The target is a DUF4442 domain-containing protein from an Acidobacteriota bacterium: MYIGALVVGAEVAAGLMAWRRIDESGVPINLLFKDIRGDFLRRPDADVFFTCTEGKEIDRLVEKAAETGERQEMPLNIIVTVPSTAGDDPVARFTMTLTIKKK

The starting design is an 82-residue minibinder: QRRTFRLVNPEGPDPNDPEKTFYAAVELDGKPPKYLEIRMRKDEEGDSVTVRLSGTRPPPSYGPVDPAAFYQVILDLWRRLQ

Structure prediction before any mutation:
């Protein structure tokens, strides 16, 4: 498995979630992913799924950034599965540090 | 890591498709393209973004799209579905 492809999958899932919540908030925000960490539990051997579910947590971060005007950060988690061979059990986990500030 | 994105369905998902799938391809460091199926959900039952990374080829693609613009194009299409 090419690790760069796994990183892209995680980044797309995280980026779309974060930008969608920021876009919906109507608050002008500068967004950066500060870093990324991956924990690999078993080798993916079929189609790989990257899932991000932390929209409500991002909303809270945006509210705090808007209220304070100060930089806010949170870890954003992306769960990696291969349903055809491992069911719902994660094969990897990515954590990306979401950093935002009101413009 | 160098990446180039292409959209496969540039007008977005079928509005009547409950899956609302966005299809894309990404090319990494000159390697053969990987195909992305992107599903976004936001309703009372859940809020998620799921990306399927596959070697299966989608229909002919539209592109290329600058990586910075890739998210905005998908979000513009998503907004039209809401």
């Amino acid at each position: 498995m090419y690790i760069g492809a796994l990183v892209v999958g995680a980044e797309v899932a995280a980026g779309l979630m974060a930008w969608r919540r920021i876009d919906e908030s109507g608050v002008p925000i500068n967004l950066l992913f500060k870093d990324i960490r991956g924990d690999f539990l078993r080798r993916p051997d079929a189609d790989v799924f990257f899932t991000c579910t932390e929209g409500k947590e991002i909303d809270r971060l945006v509210e705090k950034a808007a209220e304070t005007g100060e930089r806010q950060e949170m870890p954003l988690n992306i769960i990696v599965t291969v349903p055809s061979t491992a069911g719902d059990d994660p094969v990897a986990r990515f954590t990306m540090t979401l950093t935002i500030k009101k413009k | 890591q160098r990446r180039t994105f292409r959209l496969v369905n540039p007008e977005g998902p079928d509005p009547n498709d409950p899956e609302k799938t966005f299809y894309a391809a990404v090319e990494l460091d000159g390697k053969p393209p990987k195909y992305l199926e992107i599903r976004m959900r936001k309703d009372e039952e859940g809020d998620s973004v799921t990306v399927r990374l596959s070697g299966t080829r989608p229909p002919p693609s539209y592109g290329p799209v600058d990586p910075a613009a890739f998210y905005q194009v998908i979000l513009d299409l998503w907004r039209r579905l809401q």

The site combines a helical surface, hydrophobic around target V8, V12 and L16 and charged around R20 to E24, with a strand from V48 to C52 and the N-terminal M1 and Y2. All structures and binding effects here are computed, not measured. Each mutant is compared with the baseline, the best design so far.

## Mutant 1: V49L

Binder V49, on strand 4, packs against target A13, L16 and M17 and makes a backbone hydrogen bond with C52. Is V49L an improvement?

Prediction: No, a big step backward. Leucine keeps those contacts, but binder K42 and F70 lose packing elsewhere. The longer side chain may shift a snug fit.

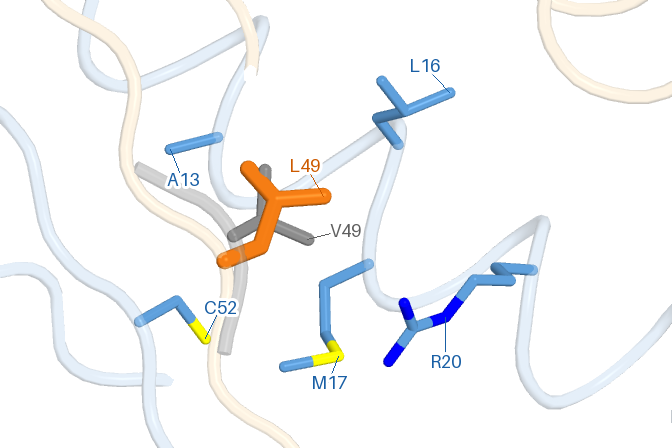
V49L beside target A13, L16, M17 and C52, with the old side chain gray, the new one orange and the target blue. Throughout, dashed lines are the polar contacts of just the one model drawn; some don't hold up in repeat predictions, and the text doesn't count them.

## Mutant 2: R41Y

Binder R41, on strand 3, only grazes target R20. Does R41Y push affinity up or down?

Prediction: Sharply down. No reliable pose emerges, which so faint a contact doesn't explain.

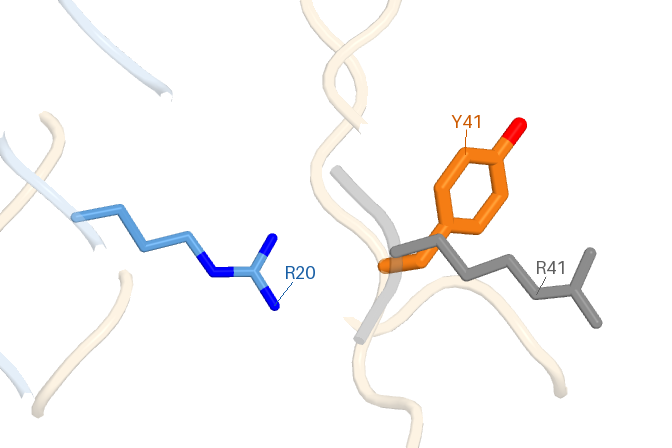
R41Y near target R20.

## Mutant 3: F5T, L53I, Y71F

Binder F5 rests on target V8 and V12, and binder L53 on A5 and F50. On the binder's helix, Y71 covers target V12, G15, L16 and W19 and hydrogen-bonds to E11's backbone. Do F5T, L53I and Y71F hurt binding?

Prediction: Yes, badly. T5 has no lasting contact, I53 trades target A5 for M1, and F71 keeps the packing without the hydrogen bond. No single swap can be blamed.

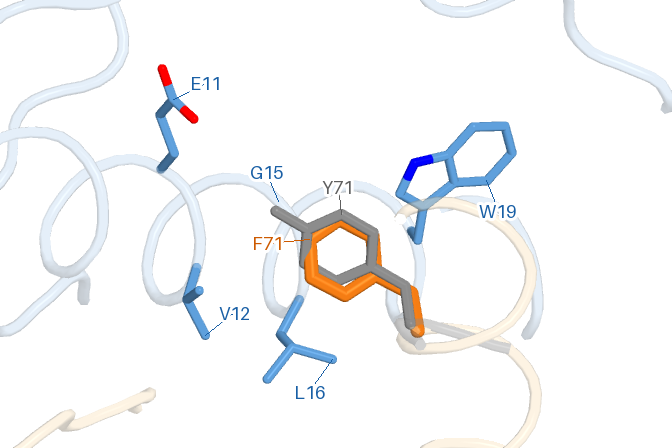
Y71F among target E11, V12, G15, L16 and W19.

## Mutant 4: V26I, L28Y, I74T

On strand 2, binder V26 touches target V8, and binder L28 touches Y2, A5 and V8. The binder's helical I74 meets target L16. Is the V26I, L28Y, I74T mutant worse than the baseline?

Prediction: Yes, far worse. I26 and T74 keep their partners, while Y28 gives up target Y2 and A5 and hydrogen-bonds to G4's backbone. Adding polar groups to hydrophobic contacts may be part of the cost.

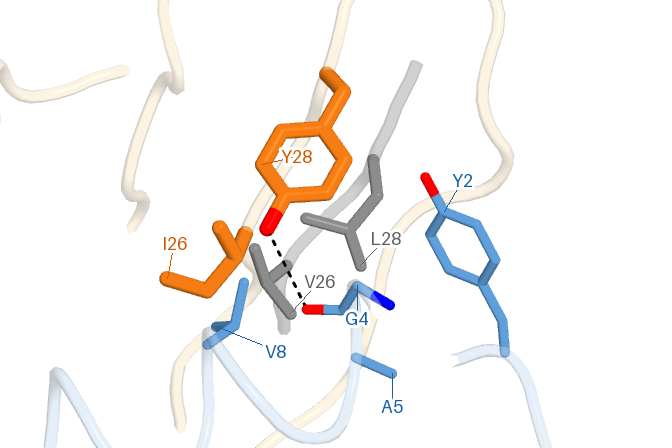
L28Y and V26I near target Y2, G4, A5 and V8.

## Mutant 5: D47N

Binder D47, on strand 4, lies against target M17 and forms salt bridges with R20 and R21. Does D47N improve on the baseline?

Prediction: No, it's a step backward. Asparagine still touches all three and hydrogen-bonds to R20, but both salt bridges go, as does binder K42's bridge to target E24. The arginines probably prefer a negative partner.

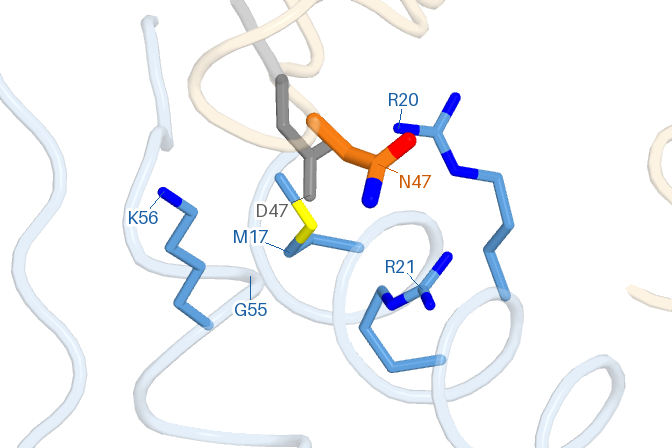
D47N beside target M17, R20 and R21.

## Mutant 6: V8A

The binder's own V8, on strand 1, has no steady contact with the target. Which way does V8A move affinity?

Prediction: Up. Alanine makes no lasting contact either, and binder F5 eases off target V8 and V12. The contacts don't explain the gain. V8A joins the baseline.

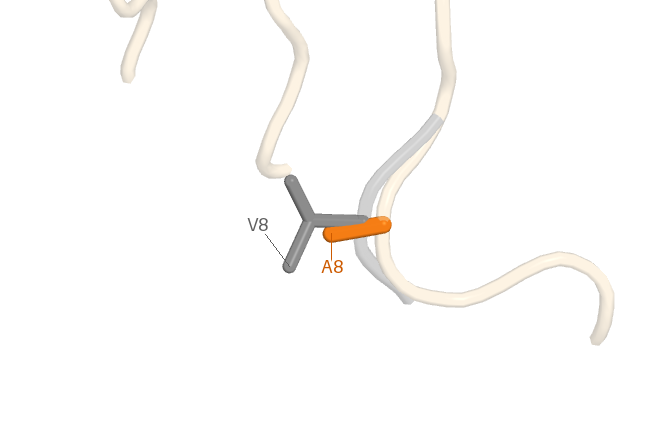
Binder V8A, with no target residue close enough to draw.

## Mutant 7: K42R, R52Y

Binder K42, on strand 3, forms a salt bridge with target E24, close to the like-charged R21. Binder R52, on strand 4, packs on target F49 and pairs with target D47. Does binding suffer with K42R and R52Y?

Prediction: Yes, heavily. R42 keeps its bridge but now sits near both target R20 and R21, and Y52 offers target D47 a hydrogen bond in place of a salt bridge. Either added repulsion or the lost charge pair could matter.

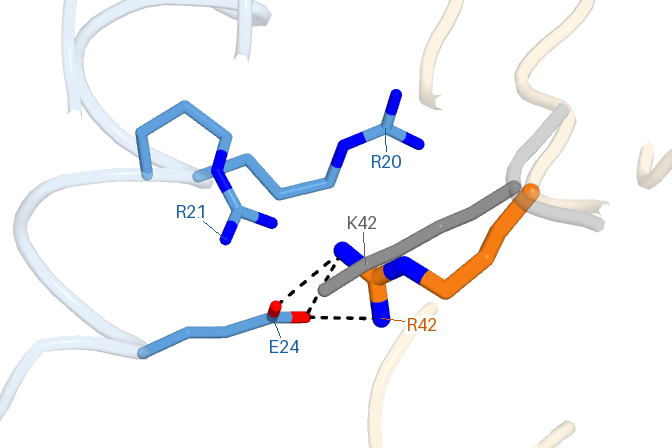
K42R near target R20, R21 and E24.

## Mutant 8: F5W, D47L, S48F

Binder F5 now just brushes target V8 and V12. Binder D47 pairs with target R20 and R21, and its neighbour S48 skims M17, R20 and T51 to T53. Do F5W, D47L and S48F make a worse binder?

Prediction: Yes, much worse, with no trustworthy pose. Leucine cannot form salt bridges, and the two large rings may also crowd the interface.

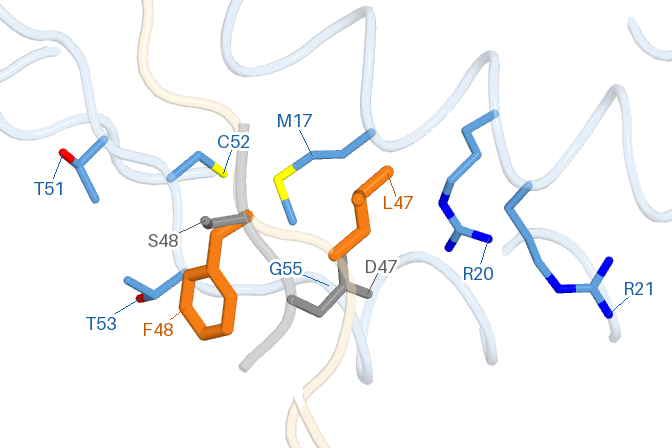
D47L and S48F near target M17, R20, R21 and T51 to T53.

## Mutant 9: R3V, D47L, S48E

Binder R3, on strand 1, touches target V8 and forms a salt bridge with E11. Binder D47 holds the target's arginine pair, with S48 lightly engaged next door. Are R3V, D47L and S48E an improvement?

Prediction: No, a large setback, again without a dependable pose. The swaps remove two salt-bridging side chains, and glutamate at 48 apparently cannot compensate.

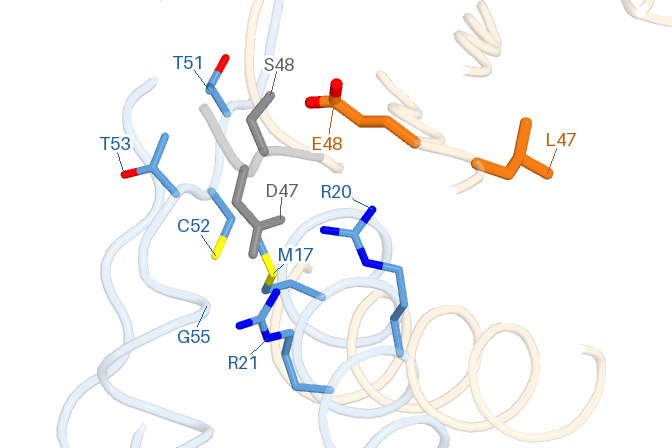
D47L and S48E laid onto the earlier pose, near target M17, R20, R21 and T51 to T53.

## Mutant 10: K31R, G55N

In the binder's loops, K31 leans on target Y2 and G55 has no stable contact. Do K31R and G55N raise or lower affinity?

Prediction: They raise it. R31 stays on Y2, N55 grazes target M1 and D47, and binder L53 picks up target L6. Arginine's flat end may suit the tyrosine ring, though neither swap is tested alone. Both are carried forward.

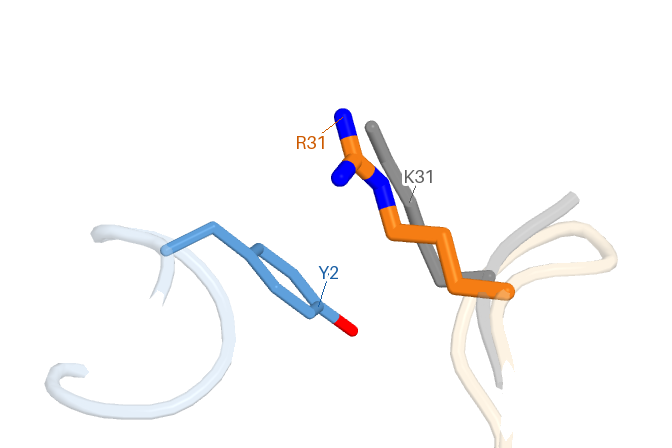
K31R beside target Y2.

## Mutant 11: S61D

Binder S61 sits in a loop with no regular target partner. Does S61D hurt binding?

Prediction: No, it's essentially neutral. Binder T50 gains contacts with target F49 and T51, but the aspartate finds no partner, which may be why its charge matters little. The baseline keeps serine.

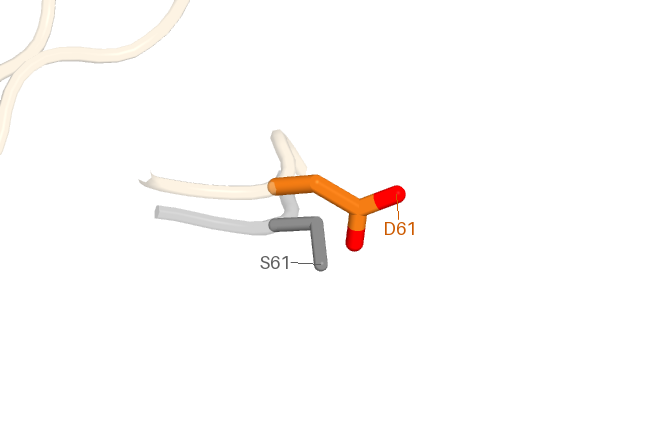
S61D, with no target residue in drawing range.

## Mutant 12: I38L, V51P

Binder I38, on strand 3, packs against target V12 and L16. Binder V51, on strand 4, touches target V12, A13 and F50, and hydrogen-bonds backbone to backbone with F50. Is the I38L, V51P mutant weaker?

Prediction: Yes, far weaker, with no credible pose. Proline lacks a backbone NH and likely disrupts the strand pairing, though I38L may contribute.

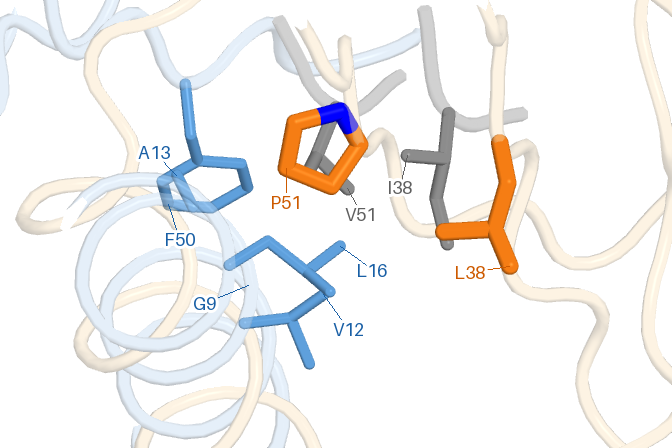
V51P and I38L laid onto the earlier pose, near target V12, A13, L16 and F50.

## Mutant 13: R2N, Y71T

Binder R2, in a loop, has no steady target contact, while Y71 spans target E11, V12, G15, L16 and W19. Do R2N and Y71T beat the baseline?

Prediction: No, they're on par. N2 stays unengaged, and T71 keeps only target L16 and W19, surprisingly at no clear cost to the pair. Neither swap is kept.

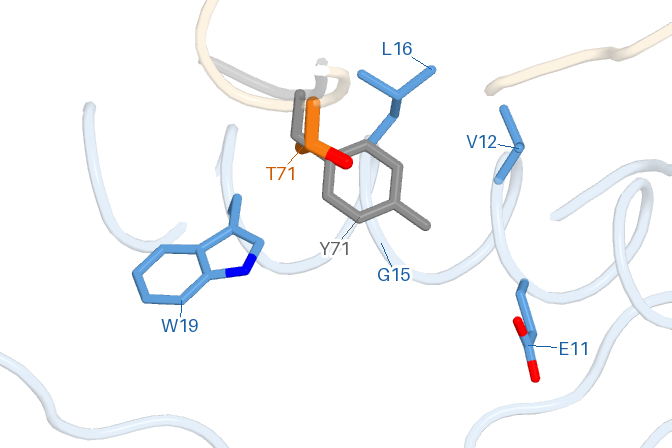
Y71T near target E11, V12, G15, L16 and W19.

## Mutant 14: K34L

Binder K34, on strand 3, lies against target M1 and A5. Does K34L send affinity up or down?

Prediction: Neither, it seems. Leucine packs on target A5 and V8, while binder R3, L28 and L53 each shed a contact. Gains and losses may cancel, and lysine stays.

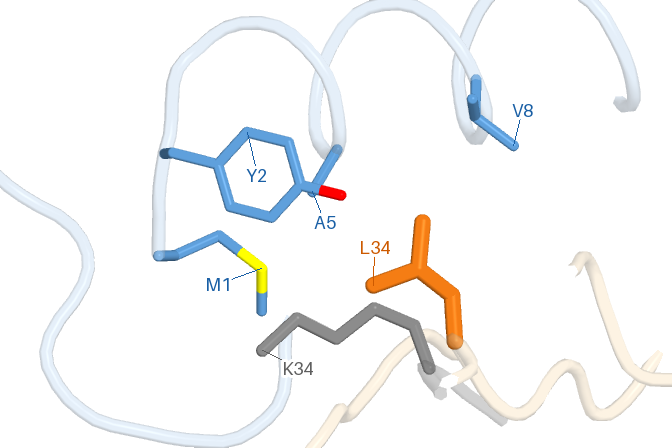
K34L near target M1, Y2, A5 and V8.

## Mutant 15: Y71T

Binder Y71 still has its hydrogen bond to target E11 and its packing from V12 to W19. Does Y71T alone hurt?

Prediction: No, it's about neutral. Threonine again touches only target L16 and W19, suggesting that the ring and its hydrogen bond are dispensable. The baseline is unchanged.

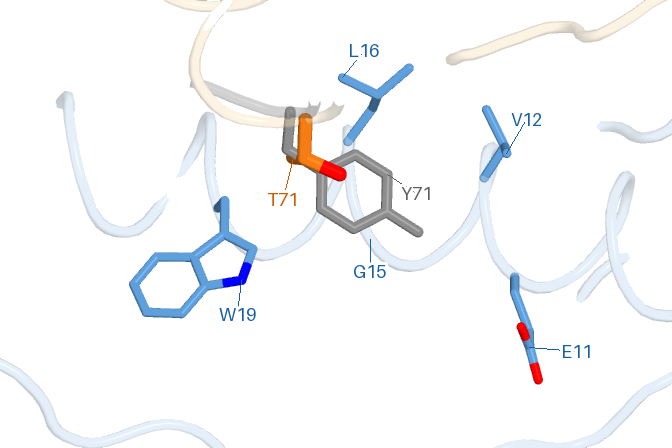
Y71T alone, near target E11, V12, G15, L16 and W19.

## Mutant 16: P13T, Y62F, V73R

Binder P13 and Y62 sit in loops and V73 in the helix, none in steady contact with the target. Do P13T, Y62F and V73R bind worse than the baseline?

Prediction: No, better. The new residues also stay clear, but binder D29 and R41 gain hydrogen bonds to target Y2 and R20, and T50 packs on F49, while L28 and K34 each lose a contact. The effect is presumably indirect and can't be assigned to one swap. All three are kept.

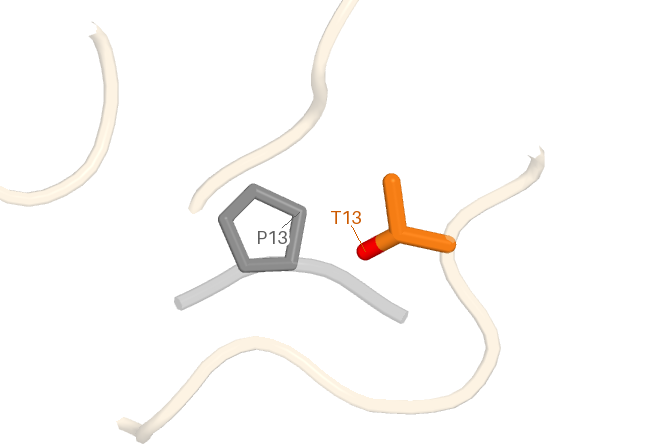
P13T, with the old binder laid onto the new pose and no target residue close enough to draw.

## What the target wants

The best design carries V8A, P13T, K31R, G55N, Y62F and V73R, and is predicted to bind far better than the start: QRRTFRLANPEGTDPNDPEKTFYAAVELDGRPPKYLEIRMRKDEEGDSVTVRLSNTRPPPSFGPVDPAAFYQRILDLWRRLQ

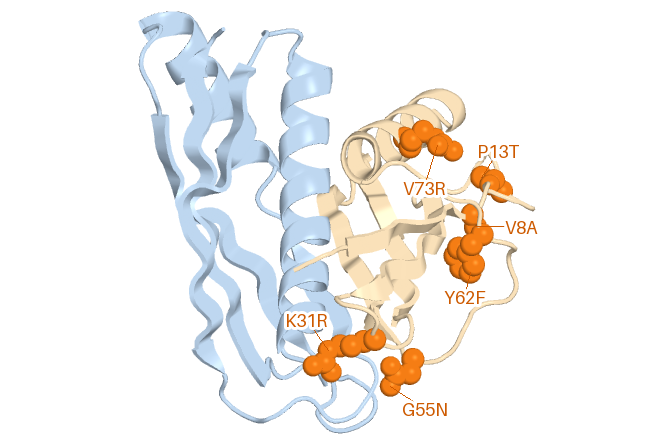
The final complex, with the target pale blue, the binder pale orange and the changed side chains as orange spheres.

The predictions favor an intact strand 4, with binder V49, V51 and L53 pairing along target V48 to C52 and presenting compact hydrophobic side chains. Binder V26, L28, I38, I74 and L75 add aliphatic cover over the target helix. Around them, the models favor matched charges: an acid at binder 47 for target R20 and R21, with binder R3, K42 and R52 facing target E11, E24 and D47, although those three are only changed in combinations.

The predictions argue against leucine at binder 49, tyrosine at 41, a neutral residue at 47 and, probably, proline in the pairing strand. Positions 34, 61 and 71 tolerate some change, and the modelled gains come from swaps at the rim of the interface or away from it.